Researcher: The binder covers a patch of helices, strands and loops on a putative acetyltransferase from Actinomycetes.

The target is: MPQLTVPVVNVCRSYLRAIEEYQREGGYPDFDDLDVGEPKAFADYVARLRDDPRRKVEPWMAPMTLLWWVEGAEYLGRVSIWHWLAGPLAEAGHIGYDVRPSARGRGLATPMLAAALPHATRLGIDPALVTPRVTNVASRRVIENNGGQLVEEREGRLYFHLPTAGGS

The starting minibinder, 73 residues long, is: MKVRVTREGGYVLIVFYNEDKFIVAVLDPDGRLYLVDLSQPGFTRDEIKPVAKVDPKMSDEKLAELVQKIISR

Predicted complex (target, then binder):
Amino acid sequence: MPQLTVPVVNVCRSYLRAIEEYQREGGYPDFDDLDVGEPKAFADYVARLRDDPRRKVEPWMAPMTLLWWVEGAEYLGRVSIWHWLAGPLAEAGHIGYDVRPSARGRGLATPMLAAALPHATRLGIDPALVTPRVTNVASRRVIENNGGQLVEEREGRLYFHLPTAGGS
Amino acid sequence: MKVRVTREGGYVLIVFYNEDKFIVAVLDPDGRLYLVDLSQPGFTRDEIKPVAKVDPKMSDEKLAELVQKIISR
């Protein structure tokens, strides 16, 4: 069973393959120049990702919690949870997620987003804003399967309110 | 690309979008301009740094033209 966890070093080999997948697909700037293939470099990278989410940021930015979707030594995807909506985060939403390219189409994103909801609740986020692009039909289904409610569509994005505290 | 400008609290947010891209430019009260690429999910705060210094009193039209040039290189 995959689990959401903080970034961990034991998925190194799997994560390095995922980096190559993201680079081939394109559109993920944080992976474009990422070179952490040496074991020490990967450990340092993981330590950086685990750093305090409130570390020095621009005043218009919010803290971010980063979680990885992991099964054994396999990296499958990630979730970012922005603690509040400031500036561009009104467009980005509270929760962003992706499944590595080779793991898509296996129904992994729905349980991953479900697993993120308690984390959002603990941060005081309910409902969460989630804003997939209109062209991302798979993401829309994942959000709806988790109880997301569409509240607006504009400029090629869908704005969902996603309850995080679960049912009564 | 299409564009929308929102001004609030001394900040300017400029949304640029088309079928491939969704970019939000942030202009702070001191005239620092940032680009936040939301074309794909999962962006992190560590990639955000100022790309220019501009007059925050610049008109919406001129500001949008400037940012469009920066996005286009």

How do they meet?

Modeller: The binder's strands lie over the target's Trp60, Pro88 and Glu91, while its loop spanning residues 38 to 47 reaches toward target Trp82 and Met64. All structures and binding effects here are computed, so they may be mistaken.

Researcher: What do L38E and S39Q do in that loop?

Modeller: Predicted binding is much weaker, and no reliable pose emerges. Binder Leu38 originally rests against the target's Glu91 and Ala92, while Ser39 grazes target Arg133. A carboxylate beside Glu91 could be repelled, but either replacement may be responsible.

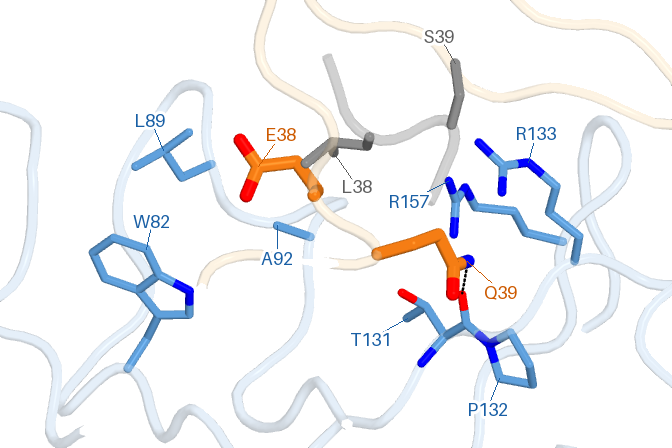
L38E and S39Q near target Ala92, Arg133 and Arg157, with old side chains gray, new ones orange and target residues blue. In every panel, a dashed line is a polar contact in that particular model; a bond that most other predictions lack is treated as absent in the text.

Researcher: And S39M alone?

Modeller: It is expected to hurt. The model cannot place this variant with confidence either. Serine's light contact with target Arg133 may conceal a position with little room for a long side chain.

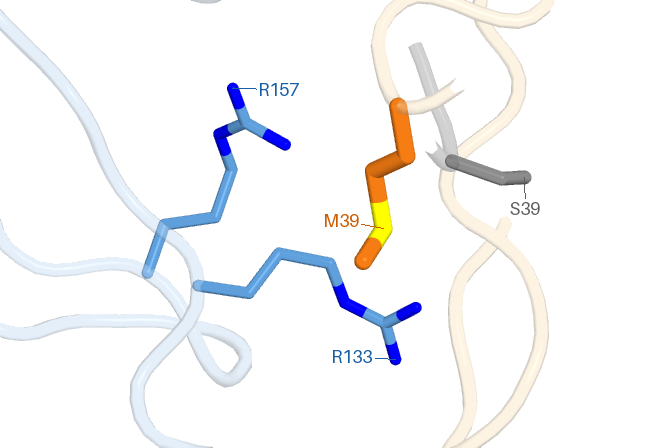
S39M laid onto the earlier pose, near target Arg133 and Arg157.

Researcher: What about G42P with R45Y, further along the loop?

Modeller: The modelled interface improves, and this variant becomes the current lead. Where glycine made only glancing contact, Pro42 sits against target Arg78, Gly96, Tyr97 and Asp98. Tyr45 keeps arginine's contact with target Trp82, adds packing against Arg55 and Met64, and hydrogen-bonds to the backbone of Ala62 and Met64. Both seem to fill the surface better, so neither gets sole credit.

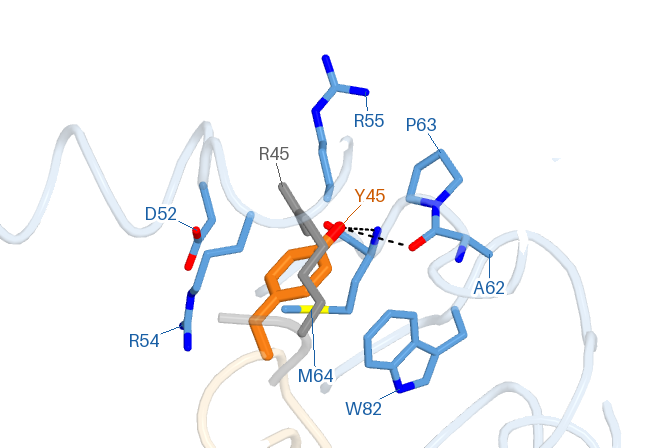
R45Y among target Asp52, Arg55, Ala62, Met64 and Trp82.

Researcher: How does F43H fare, between those two?

Modeller: Predicted binding is sharply reduced, with no dependable pose. In the current lead, Phe43 touches target Ala92 and makes backbone hydrogen bonds to Ser80 and Trp82. Histidine is more polar and may be costly to bury here.

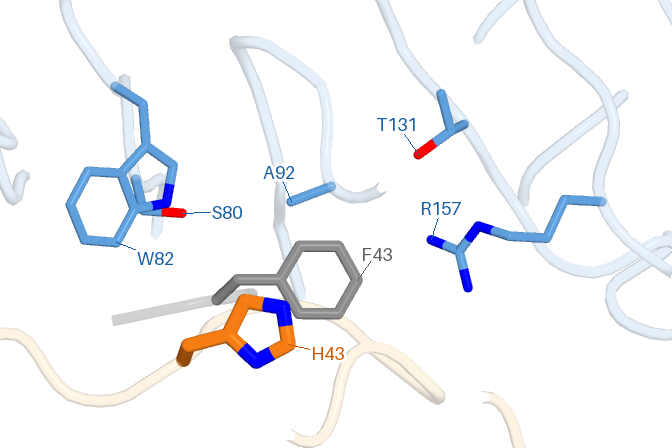
F43H laid onto the earlier pose, near target Ser80, Trp82 and Ala92.

Researcher: Take R4V and F22Y, in the first and third strands.

Modeller: The modelled interface deteriorates. Binder Arg4 forms salt bridges with target Glu91 and Glu155, which valine cannot replace. Tyr22 keeps phenylalanine's contacts with target Arg133 and Arg157 but leaves Glu91. The lost charge pairing is a plausible cause, though the two effects are entangled.

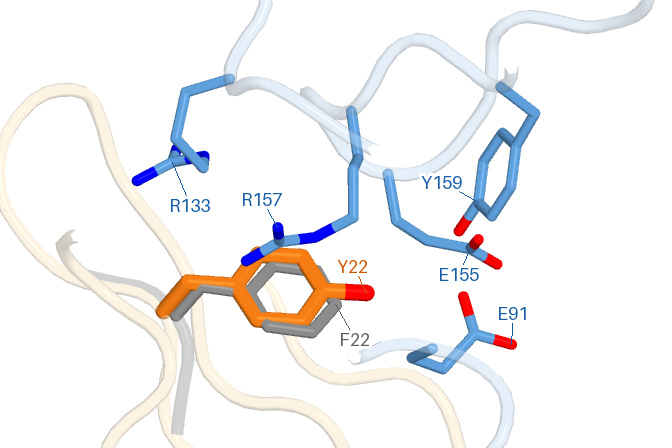
F22Y near target Glu91, Arg133 and Arg157.

Researcher: What happens with N18Y in the second strand and P41F in the loop?

Modeller: Together they are expected to hurt. Phe41 reaches target Ser80, Trp82 and His94, where proline made little contact overall. However, Tyr18 loses asparagine's backbone hydrogen bond to target Arg133, the binder shifts, and its Arg4 separates from target Glu155. Extra local packing apparently fails to offset the disturbance.

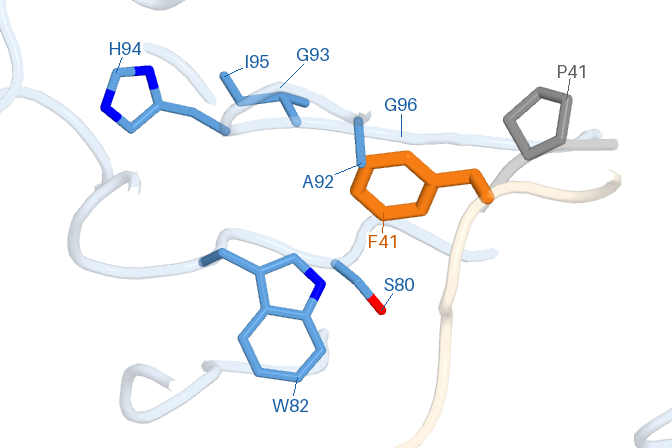
P41F near target Ser80, Trp82, His94 and Gly96.

Researcher: And R4Y with D20Y, a strand position and a loop position?

Modeller: Predicted binding is far weaker. Tyr4 only brushes target Glu91, and both of arginine's salt bridges disappear. Tyr20 gains a backbone hydrogen bond to target Arg133, but binder Leu38 loses its own to Arg157. This again suggests that position 4 needs its charge, without isolating it.

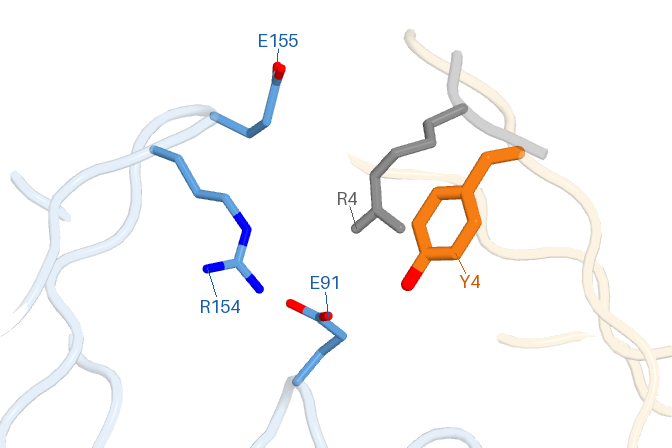
R4Y near target Glu91, Arg154 and Glu155.

Researcher: Suppose F22R is combined with F43W.

Modeller: The modelled interface deteriorates badly, leaving no trustworthy pose. Arginine would bring positive charge to where Phe22 meets target Arg133 and Arg157, and tryptophan might crowd the space Phe43 occupies beside target Ala92. Either explanation is possible.

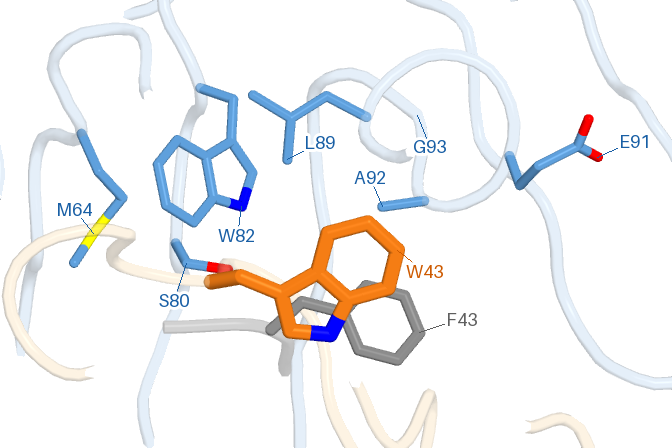
F43W laid onto the earlier pose, near target Ser80, Trp82 and Ala92.

Researcher: What does S39Q do by itself?

Modeller: It is expected to hurt greatly. Glutamine hydrogen-bonds to target Arg133, which serine only skims, but the binder moves. Its Asn18 loses a backbone bond to that same arginine, and its Leu13 and Val24 leave target Gly87 and Pro88. Taken with methionine, this suggests that position 39 should stay small.

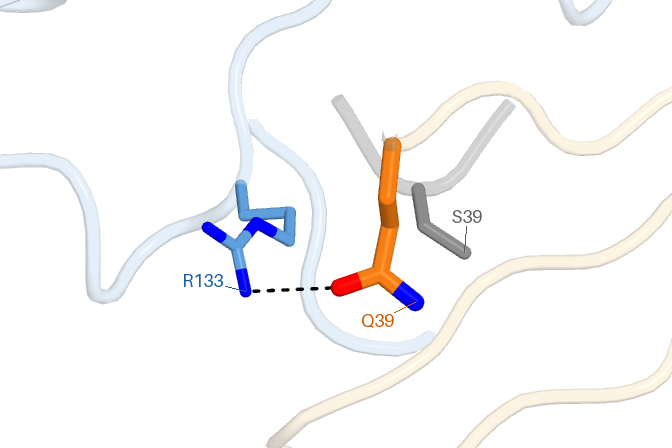
S39Q beside target Arg133.

Researcher: How about L13V and V24G, in neighbouring strands?

Modeller: Predicted binding is greatly reduced. Val13 still meets target Gly87 and Pro88, but Gly24 gives up most of valine's contact with Pro88. The pose shifts, breaking the salt bridge from binder Arg4 to target Glu155. Glycine may both leave a cavity and loosen the strand, though L13V could contribute.

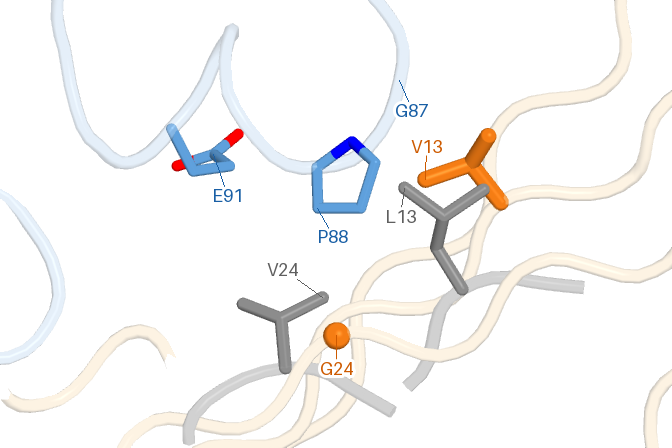
L13V and V24G near target Gly87, Pro88 and Glu91.

Researcher: Back in the loop, what about F43I?

Modeller: Predicted binding is stronger, and this variant is now the current lead. Ile43 retains the backbone hydrogen bonds to target Ser80 and Trp82 while giving up the Ala92 contact, and binder Asp20 gains a backbone bond to target Arg133. Isoleucine is nonpolar and favours an extended backbone, which may suit this spot, but the contacts don't fully explain the gain.

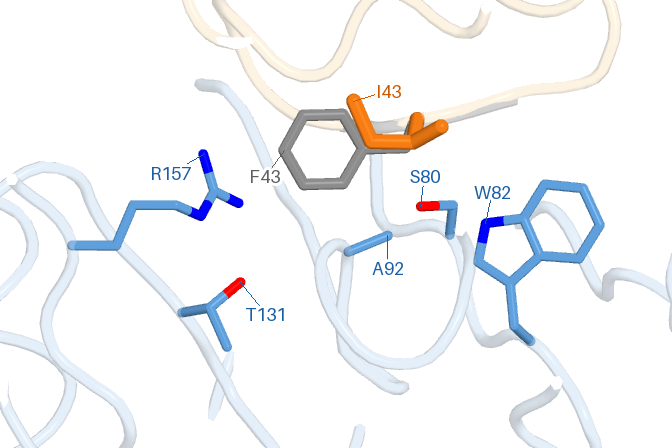
F43I near target Ser80, Trp82 and Ala92.

Researcher: Y45F removes only a hydroxyl. What follows?

Modeller: Predicted binding is much weaker. Phenylalanine cannot make tyrosine's hydrogen bonds to the backbone of target Ala62 and Met64. The ring still touches Trp82 but trades Asp52, Arg54, Arg55 and Met64 for Met61 and Leu89. The hydroxyl probably holds it in place.

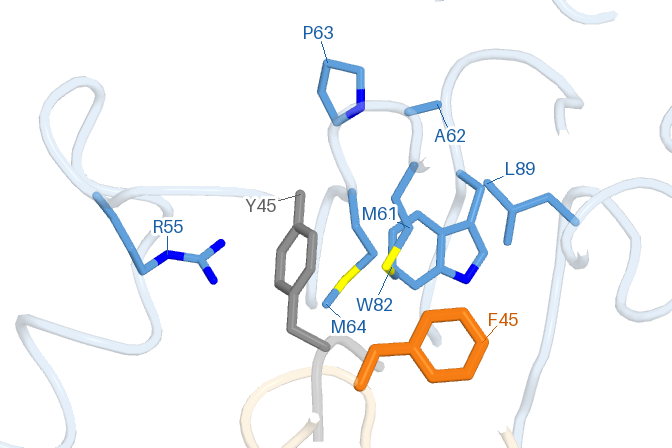
Y45F among target Met61, Ala62, Met64, Trp82 and Leu89.

Researcher: And Q40E with Y45G, both in that loop?

Modeller: The modelled interface deteriorates severely. Glu40 loses glutamine's hydrogen bond and packing with target Tyr28. Gly45 retains just a faint contact with target Met64. Removing the whole tyrosine is probably costly, given the phenylalanine result, but Q40E may add to the loss.

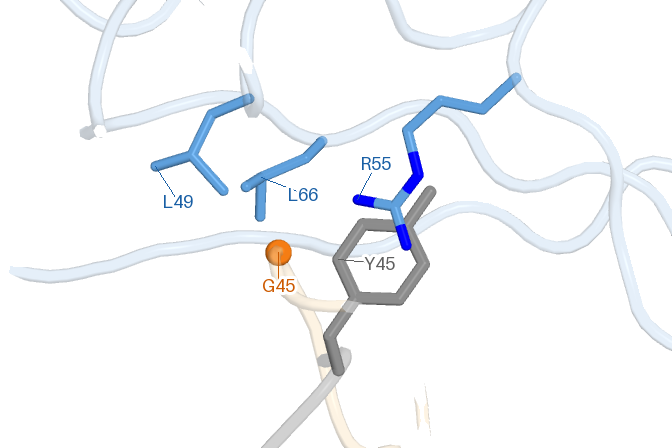
Y45G near target Leu49, Arg55 and Leu66, with the old binder laid onto the new pose.

Researcher: What is the effect of R4F alone?

Modeller: It is expected to hurt a great deal, and no convincing pose is found. Phenylalanine offers no charge to target Glu91 and Glu155. This single replacement supports the inference that arginine's salt bridges matter, despite target Arg154 lying nearby.

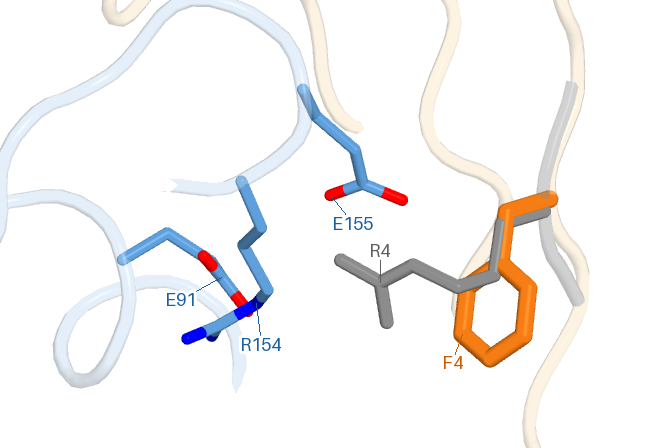
R4F laid onto the earlier pose, near target Glu91, Arg154 and Glu155.

Researcher: How does V24Y fare in the third strand?

Modeller: Predicted binding is markedly reduced. Valine sits against target Pro88, whereas tyrosine only grazes Arg157, and binder Leu13 loses contact with target Gly87. The ring seems too large for valine's place.

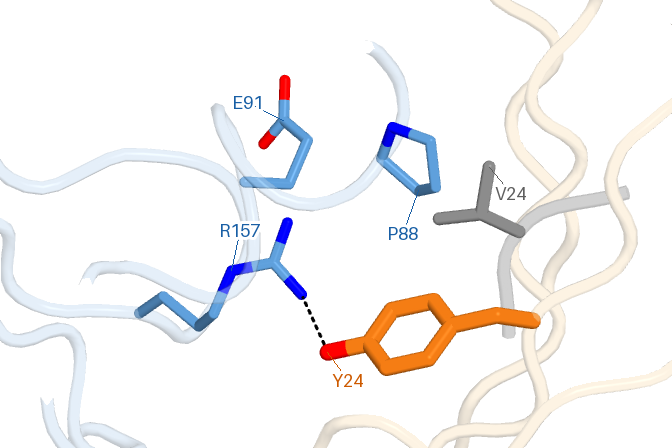
V24Y near target Pro88, Glu91 and Arg157.

Researcher: And V24E at the same position?

Modeller: Predicted binding is far weaker. The binder adopts a different pose, in which Glu24 hydrogen-bonds to target His94 and the backbone of Leu85 and Ala86. Those bonds belong to another arrangement, and the original nonpolar contact with Pro88 probably cannot accommodate a charge.

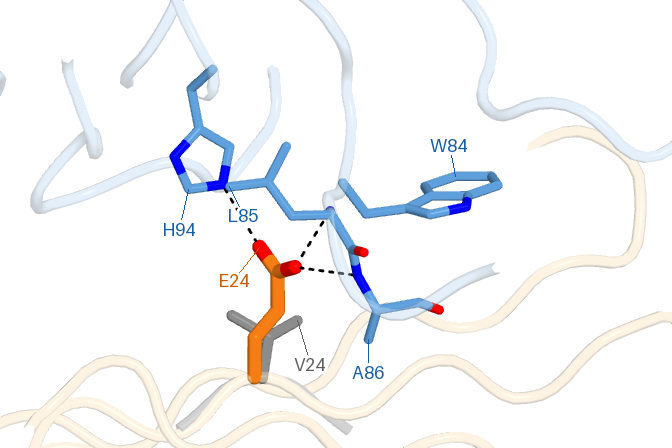
V24E near target Trp84, Leu85, Ala86 and His94, with the old binder laid onto the new pose.

Researcher: What about K21R in the third strand with P42V in the loop?

Modeller: The pair is expected to help, and becomes the current lead. Arg21, like lysine, hardly reaches target Arg133. Val42 keeps proline's contacts with target Arg78, Tyr97 and Asp98, and adds packing and a backbone hydrogen bond with Tyr28. Binder Lys49 also gains a salt bridge to target Asp30. Valine has the backbone NH that proline lacks, which could matter, but neither replacement is isolated.

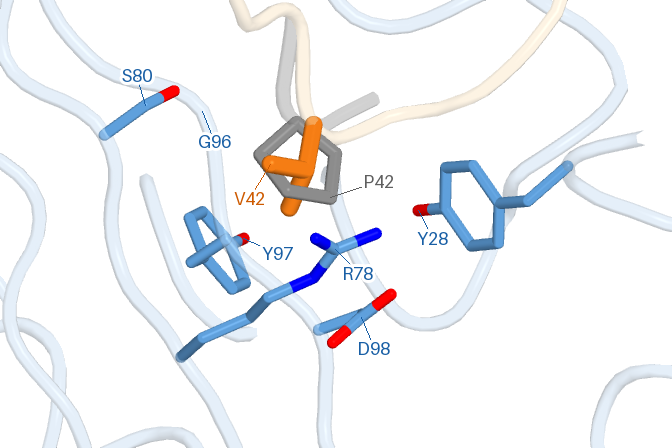
P42V among target Tyr28, Arg78, Tyr97 and Asp98.

Researcher: And L13V in the second strand with D46F in the loop?

Modeller: The modelled interface deteriorates greatly, so the current lead stays. Val13 keeps target Pro88 but loses Gly87. Phe46 lies against target Arg48 and Leu49, sacrificing aspartate's salt bridges with Arg48 and Arg54. Those may outweigh aspartate's repulsion from target Asp30, although the smaller residue at 13 could share the blame.

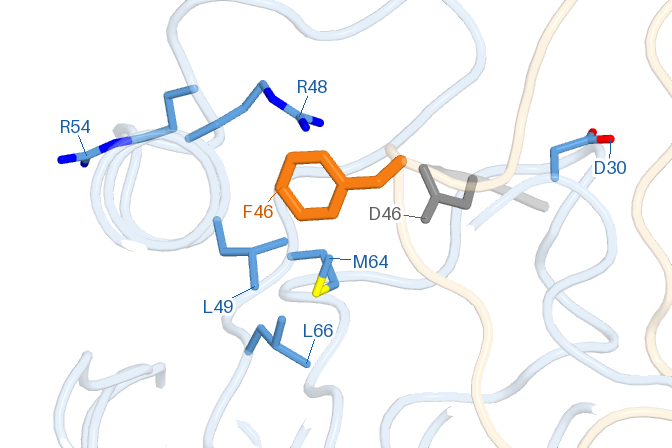
D46F near target Asp30, Arg48, Leu49 and Arg54.

Researcher: Which design comes out best overall?

Modeller: The one carrying K21R, G42V, F43I and R45Y relative to the start. Its predicted binding is much stronger, and its interface is modelled with confidence.

Its sequence is: MKVRVTREGGYVLIVFYNEDRFIVAVLDPDGRLYLVDLSQPVITYDEIKPVAKVDPKMSDEKLAELVQKIISR

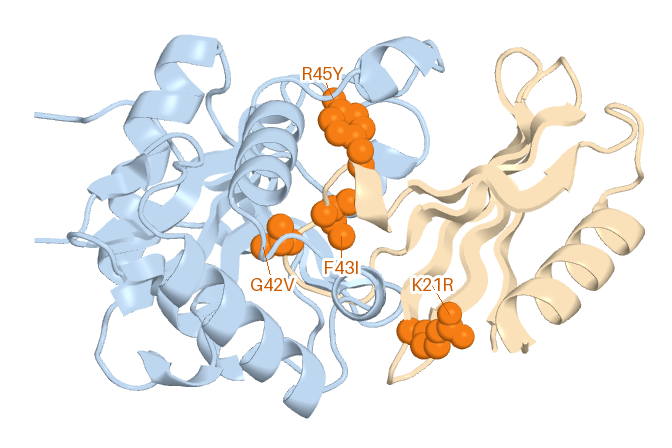
The final complex, with the target pale blue, the binder pale orange and side chains that differ from the start as orange spheres.

Researcher: So what does this target want from a binder?

Modeller: In the binder's loop, the predictions favor tyrosine at 45, its ring against target Met64 and Trp82 and its hydroxyl available to the target backbone. They favor isoleucine at 43, with backbone bonds to target Ser80 and Trp82, and serine at 39. Evidence from paired replacements also supports valine at 42, leucine at 38 and aspartate at 46.

On the strands, they favor arginine at 4, facing target Glu91 and Glu155, and valine at 24 against target Pro88. Less directly, they support keeping leucine at 13 and phenylalanine at 22.

They argue against uncharged residues at 4, long side chains at 39, histidine at 43, losing the hydroxyl at 45, and bulk or charge at 24. A new contact is a poor trade in these predictions when it displaces the rest of the binder.